The target is an acylphosphatase from Eubacteriales.

Target sequence: MKRYYIIVEGRVQGVGFRYFVQSIAAGYGLTGWVRNLENGMVDMEVQGEDALIHKFMTAVRKGNHFIRVEDYSMKPIALGVDSKFKIKY

Starting minibinder sequence: HLSEKELEEARKEIEKKFNFGLKVFKVFAKEFFEDGDIEEAKKFIKELEKRFKEALDESGLPEEEQEKYMKEFKEELKKLLKEYEEAVKKANQ

The predicted pose of the binder on its target:
Amino acid sequence: MKRYYIIVEGRVQGVGFRYFVQSIAAGYGLTGWVRNLENGMVDMEVQGEDALIHKFMTAVRKGNHFIRVEDYSMKPIALGVDSKFKIKY
Amino acid sequence: HLSEKELEEARKEIEKKFNFGLKVFKVFAKEFFEDGDIEEAKKFIKELEKRFKEALDESGLPEEEQEKYMKEFKEELKKLLKEYEEAVKKANQ
């Protein structure tokens, strides 16, 4: 069981990215949250089995026709308490 | 040996990674400000410097330009760390 703080840069706001992230996280049974930042980046906290978090990140980085992840940072953090993966406003 | 156009593209890419690293530290400091873990902030800076060094190594830029970018990156991160340390100190008063 691991938890990461992740920051993402690219074409990730206004293109359905947060819903894309939430969908992938839910599919892997991961918990946490994702949020738009005022500086145009997106941050998130993702918790679950480490192998599944890395699969999640691979899928997120792949993006889709509208979503392009240009760079990211991923750092281990202390475990938290959440029951689902939410979009944070 | 890179063409003039390839060098300009490499500089643009390095400047994007430079700015990304600074933005990432600023977000980190804001999110973890109340935790006040200065040692974790220092470790995070070393990770950012390592990533930037790797980007410079792969850039194809002349060594002198790489050294200039690295020096500037370290100076900016040092400044941001000092601001973070001062903010943590003030919050603990």

All structures and all shifts in binding described here are predictions, not measurements.

The first variant combines Glu31Leu, Glu40Val and Glu47Arg. In the starting binder, Glu31 on helix 1 lies against target Tyr5 and forms a salt bridge with Arg35, close to the like-charged Asp43. On helix 2, Glu47 grazes target Lys75 and Glu40 makes no steady contact. The variant shows greatly reduced predicted binding. It cannot be placed reliably on the target, so contacts offer no explanation, and the starting design remains the parent sequence.

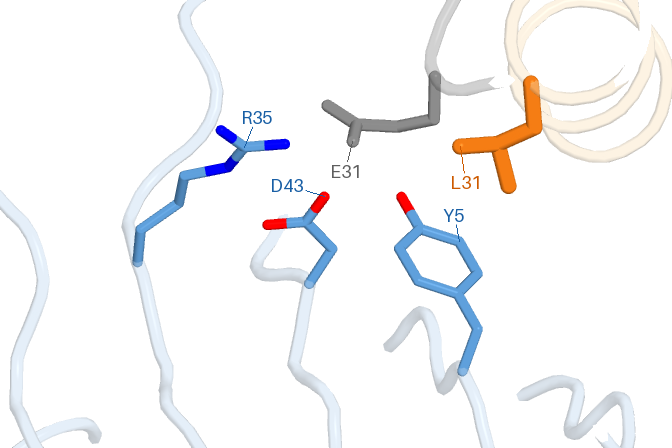
Glu31Leu is shown with the old side chain in gray, the new one in orange, and target Tyr5, Arg35 and Asp43 in blue. Each close-up shows one of several predicted models, with close polar atoms joined by dashes; the description keeps to bonds found in a majority of the models.

Glu31Arg and Phe32Glu replace two helix 1 residues that both rest on target Tyr5. For this pair, the computed binding verdict is favorable, and the variant becomes the parent sequence. Arg31 keeps the Tyr5 contact and forms a salt bridge with target Glu45, while Glu32 has no steady partner in this model. A long, positive side chain probably suits the site because it can lie along the aromatic ring and end near acidic groups, although the two changes are not tested separately.

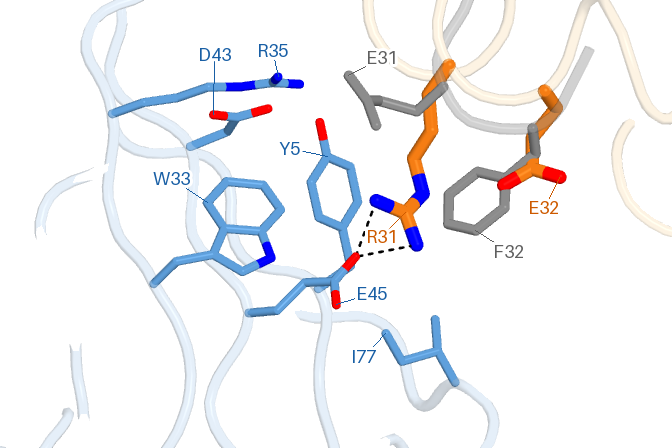
Glu31Arg and Phe32Glu are shown with target Tyr5, Trp33, Arg35, Asp43, Glu45 and Ile77.

The next variant carries Phe20Arg and Glu40Trp. Phe20, on helix 1, nestles among target Glu9, Met41, Asp71, Tyr72 and Ser73, and Glu40 now forms a salt bridge with target Lys75. The variant's predicted affinity sinks far below that of the parent sequence, and it is dropped. No dependable bound structure emerges. Loss of the aromatic packing, the salt bridge or both may be responsible.

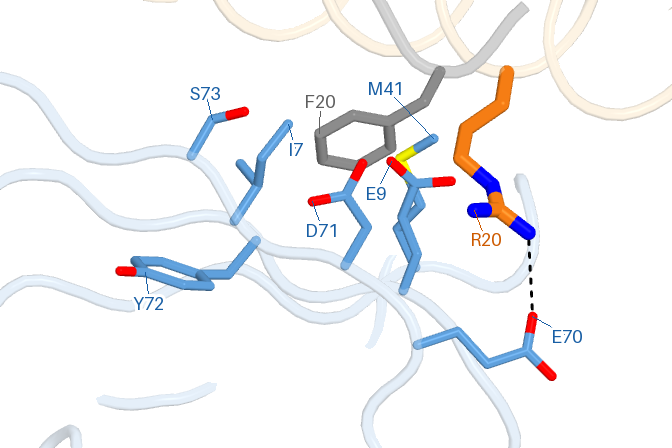
Phe20Arg is shown among target Ile7, Glu9, Met41 and Glu70 to Ser73.

Phe20Asp, Arg31Leu and Phe44Thr replace the same aromatic ring, the arginine paired with target Glu45, and a helix 2 residue lying against target Lys75. Together they seem to diminish modelled affinity sharply and are not kept. The binder's position becomes uncertain. Aspartate plausibly fits poorly near the acidic target Glu9 and Asp71, but three contact sites are altered at once.

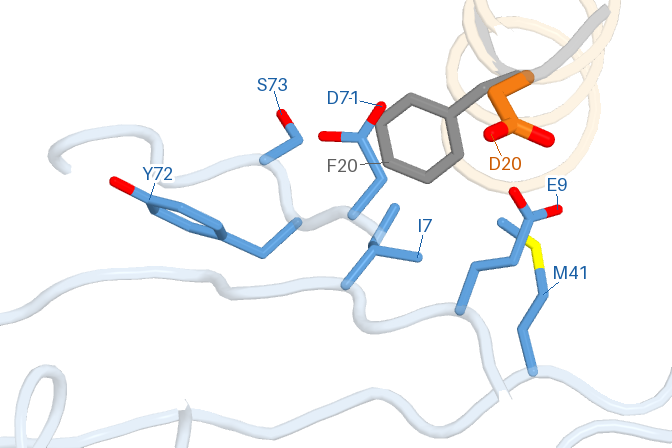
Phe20Asp is shown with the variant laid onto the earlier design's pose, beside target Ile7, Glu9, Met41 and Asp71 to Ser73.

Lys23Met, Val24Ile and Phe28Tyr all lie on helix 1. Lys23 pairs with target Glu9 and touches Met41, Val24 sits against target Ile7 and Ser73, and Phe28 meets target Lys75. Upon these changes, the complex is predicted to form less readily, and the parent sequence stands. Met23 retains Met41 but loses the salt bridge, Ile24 keeps the valine's partners, and Tyr28 adds target Tyr5 and Ile7. Binder Arg51 also gains a salt bridge with target Asp71. These contacts do not clearly explain the decline, though the larger isoleucine may crowd its site.

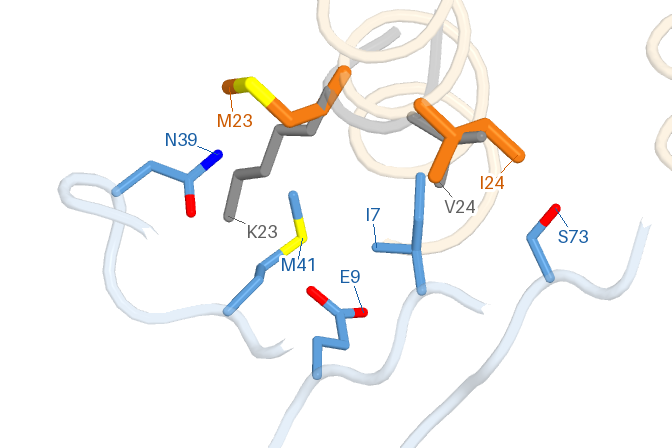
Val24Ile and Lys23Met are shown with target Ile7, Glu9, Asn39, Met41 and Ser73.

Phe20Ile and Lys23Leu put branched aliphatic side chains at two positions that both contact target Glu9 and Met41. Relative to the parent sequence, they make the computed interaction much weaker and are discarded. The model yields no trustworthy complex. Hydrophobicity alone may not replace the broad, flat ring at position 20, although Lys23Leu could also contribute.

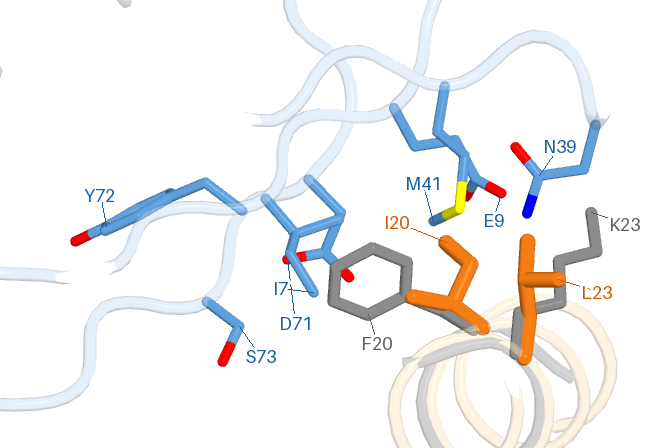
Phe20Ile and Lys23Leu are laid onto the earlier design's pose, with target Ile7, Glu9, Asn39, Met41 and Asp71 to Ser73.

Val27Ile and Phe28Val on helix 1 come with Asp37Asn in a loop. Val27 contacts target Ile7 and Leu37, Phe28 contacts target Lys75, and Asp37 has no regular partner. The variant shows improved predicted binding, and all three changes enter the parent sequence. Ile27 now lies on target Tyr5 and Ile7, and Val28 reaches Tyr5 while keeping Lys75. Asn37 makes no steady contact. The two branched side chains probably fit more closely around Tyr5, but no single change can be credited.

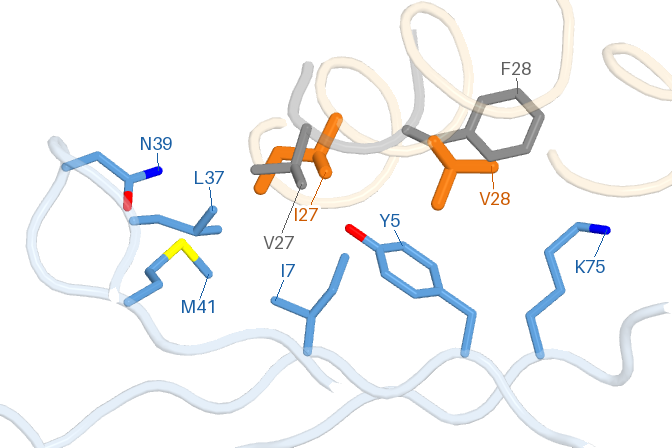
Val27Ile and Phe28Val are shown with target Tyr5, Ile7, Leu37, Asn39, Met41 and Lys75.

Val24Glu and Phe44Ile alter the valine facing target Ile7 and Ser73 and the ring lying on target Lys75. Here the computed binding verdict is strongly unfavorable, and neither is retained. Glu24 hydrogen-bonds to Ser73 but loses Ile7, and Ile44 only brushes Lys75. Binder Glu40 also loses its salt bridge with Lys75, and binder Arg51 its hydrogen bond to the backbone of target Tyr72. The new polar contact apparently cannot repay the lost packing and the cost of stripping water from a carboxylate.

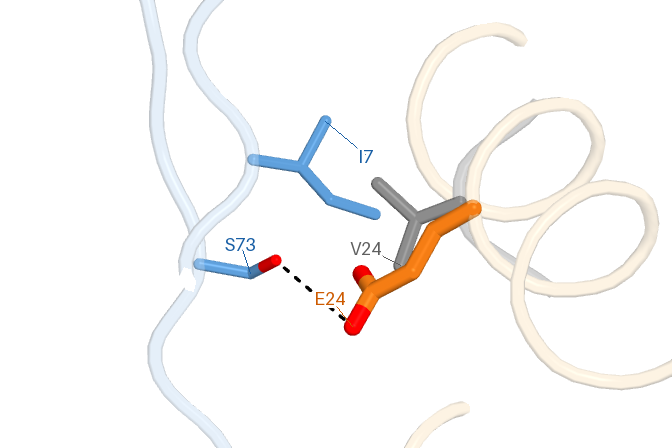
Val24Glu is shown with target Ile7 and Ser73.

Lys23Glu reverses the charge of the residue that pairs with target Glu9 and touches Met41, while Phe33Glu alters a loop residue with no steady target contact. This variant's predicted affinity rises above that of the parent sequence, which it replaces. Glu23 keeps Met41 without the salt bridge, Glu33 stays unengaged, and binder Phe20 gains contact with target Ile7. The Glu9 pairing thus appears dispensable. Better seating of Phe20 may help, but the contacts of the changed residues do not explain the gain.

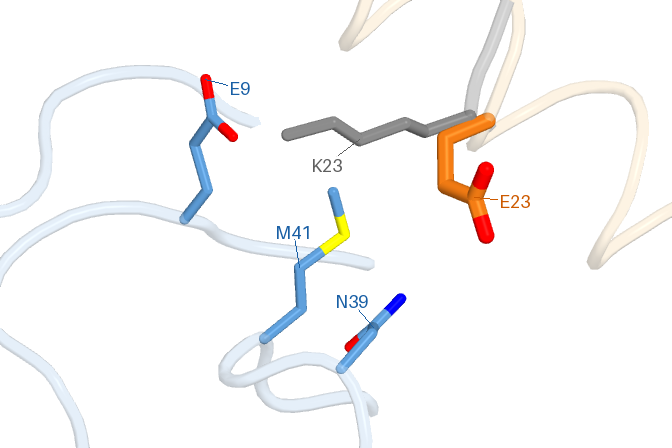
Lys23Glu is shown with target Glu9, Asn39 and Met41.

Asn19Lys, Glu58Lys and Tyr84Phe fall on helices 1, 2 and 3, respectively, at positions without lasting target contacts. They seem to leave modelled affinity essentially intact and are not carried forward. The new side chains likewise do not engage the target, which probably accounts for the result. Binder Phe20 loses target Ile7, suggesting that this contact is not decisive by itself.

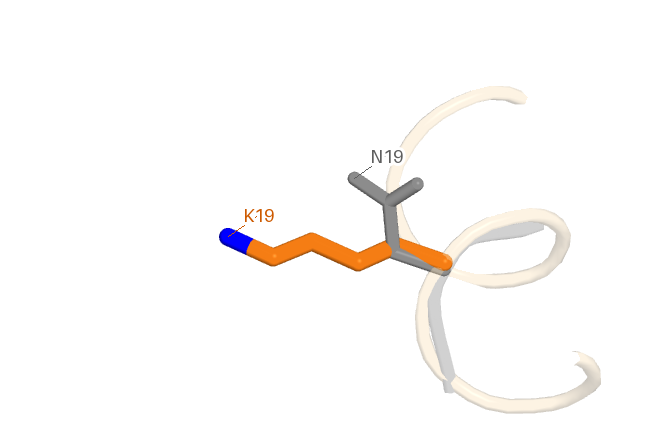
Asn19Lys is shown with no target residue close enough to be drawn.

The next variant combines Lys17Arg, Val24Thr and Val28Glu on helix 1. Lys17 pairs with target Asp71, Val24 touches target Ile7 and Ser73, and Val28 touches target Tyr5 and Lys75. Upon these changes, the complex is expected to form far less readily, so the parent sequence is kept. All those contacts persist, with Arg17 also lying against Asp71 and Glu28 adding a salt bridge to Lys75. Contacts alone therefore do not explain the loss. One possible cause is the cost of partly burying polar groups where the valines sat.

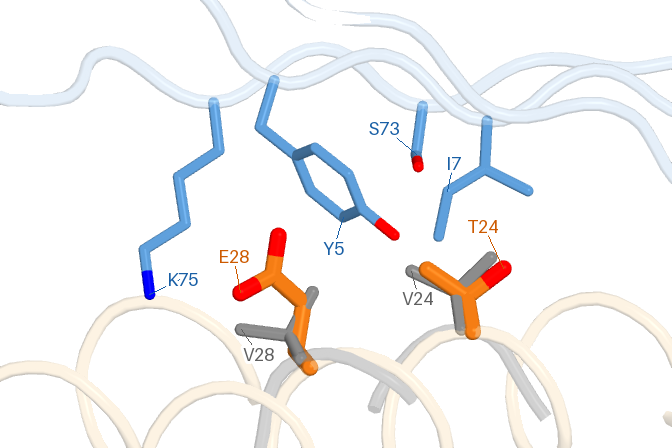
Val28Glu and Val24Thr are shown with target Tyr5, Ile7, Ser73 and Lys75.

Ile27Val and Arg31Asn shorten two side chains that rest on target Tyr5. Ile27 also contacts target Ile7, and Arg31 pairs with target Glu45. Relative to the parent sequence, the changes make the predicted interaction much weaker and are dropped. Val27 returns to target Ile7 and Leu37, while Asn31 hydrogen-bonds to Tyr5 and has no link to Glu45. Reduced packing around the tyrosine and loss of the salt bridge are the likely causes.

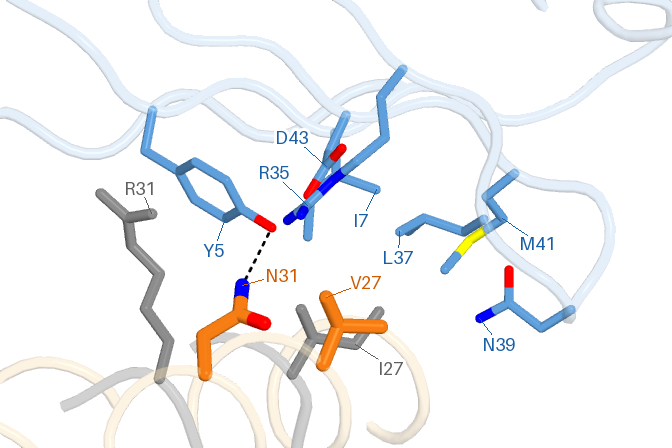
Ile27Val and Arg31Asn are shown with target Tyr5, Ile7, Arg35, Leu37, Asn39, Met41 and Asp43.

Lys17Ile, Glu32Arg and Arg51Ala alter three charged residues. In the current parent sequence, Glu32 forms a salt bridge with target Lys75, and both Lys17 and Arg51 pair with target Asp71. Arg51, on helix 2, also hydrogen-bonds to the backbone of target Tyr72. The variant shows greatly reduced computed binding and is set aside. No reliable binding mode is found. Removing the partners of Asp71 while placing a positive charge near Lys75 probably spoils the electrostatic match.

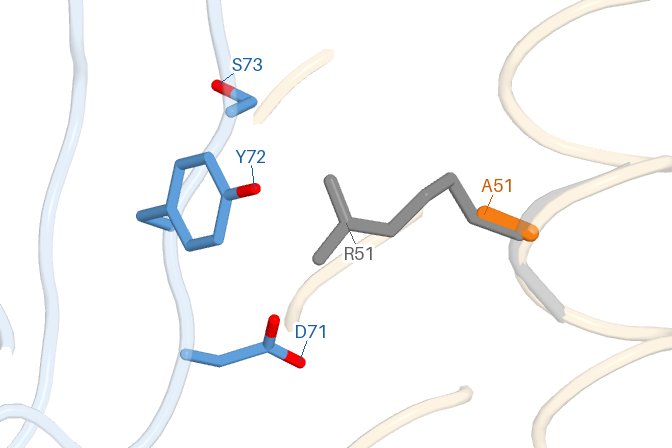
Arg51Ala is shown with the variant laid onto the earlier design's pose, beside target Asp71, Tyr72 and Ser73.

Lys16Arg changes a helix 1 residue paired with target Glu70, and Glu72Arg a helix 3 residue with no steady target contact. For this pair, the predicted binding verdict is neutral, and the parent sequence is unchanged. Arg16 preserves the salt bridge and binder Arg72 remains unengaged, so either positive side chain appears to serve at position 16.

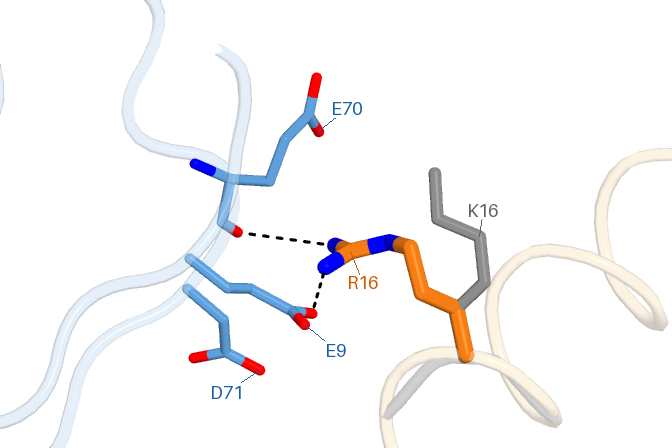
Lys16Arg is shown with target Glu9, Glu70 and Asp71.

Val24Ile and Arg31His revisit the valine against target Ile7 and Ser73 and the arginine spanning target Tyr5 and Glu45. The variant's expected affinity falls below that of the parent sequence, and it is not adopted. Ile24 keeps the same partners, and His31 stays on Tyr5 but trades the Glu45 salt bridge for a hydrogen bond. Binder Ile27 gains target Leu37, while binder Phe20 loses target Ile7. Weaker charge pairing may be the cause, as may the added bulk at position 24, since both variants containing Val24Ile fare worse.

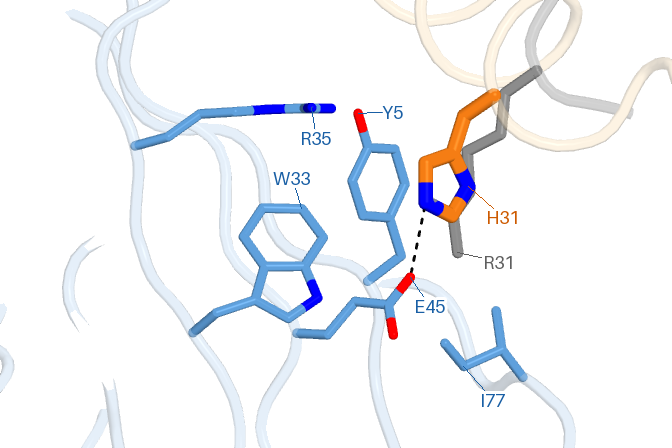
Arg31His is shown with target Tyr5, Trp33, Arg35, Glu45 and Ile77.

Arg31Glu and Glu32His replace the binder's salt-bridge partners for target Glu45 and Lys75, respectively. They seem to diminish predicted affinity greatly and are not kept. Glu31 pairs with target Arg35 but leaves Tyr5 and Glu45, and His32 finds no steady partner. The Arg35 pairing apparently cannot make up for the lost packing and salt bridges.

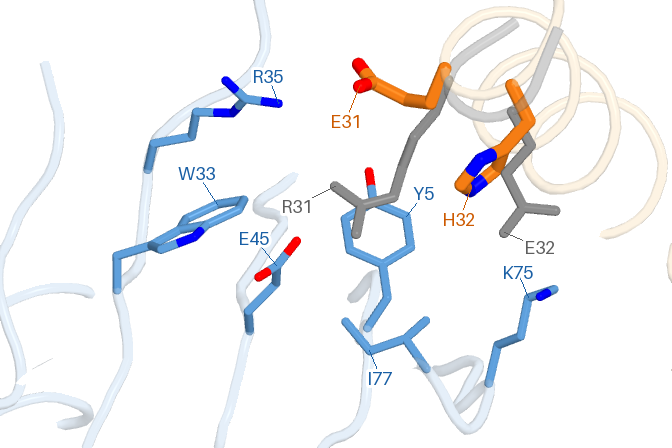
Arg31Glu and Glu32His are shown with target Tyr5, Trp33, Arg35, Glu45, Lys75 and Ile77.

The best design overall carries Lys23Glu, Val27Ile, Phe28Val, Glu31Arg, Phe32Glu, Phe33Glu and Asp37Asn. It is predicted to bind far better than the starting design, and its interface is modelled with confidence.

Final sequence: HLSEKELEEARKEIEKKFNFGLEVFKIVAKREEEDGNIEEAKKFIKELEKRFKEALDESGLPEEEQEKYMKEFKEELKKLLKEYEEAVKKANQ

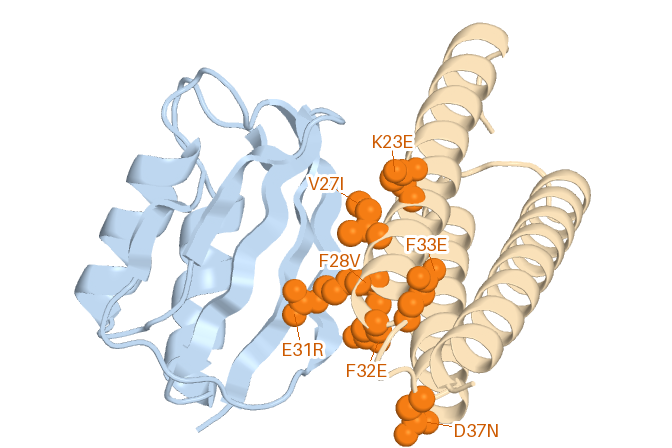
The whole final complex is shown with the target in pale blue, the binder in pale orange, and side chains that differ from the start as orange spheres.

The predictions favor a binder that lays the nonpolar face of helix 1 across the target's strands. This calls for an aromatic ring at binder position 20, against target Ile7, Glu9, Met41, Asp71 and Tyr72, and a small nonpolar valine at 24, against target Ile7 and Ser73. Isoleucine at 27 and valine at 28 cover target Tyr5, and Phe44 on helix 2 rests on target Lys75.

Around this core, the models favor complementary charges. Arginine at binder position 31 contacts both target Tyr5 and Glu45, and lysine or arginine at 16 meets target Glu70. Binder Lys17 and Arg51 pair with target Asp71, and binder Glu32 with target Lys75. Position 23 accepts glutamate and need not pair with target Glu9.

The predictions disfavor variants that remove the ring at 20, enlarge the side chain at 24, make 24 and 28 polar, shrink Phe44, replace Arg31 or dismantle the salt bridges to target Asp71 and Lys75. An added hydrogen bond or salt bridge does not reliably offset such changes. Because every variant contains several changes, each preference at a single position remains an inference.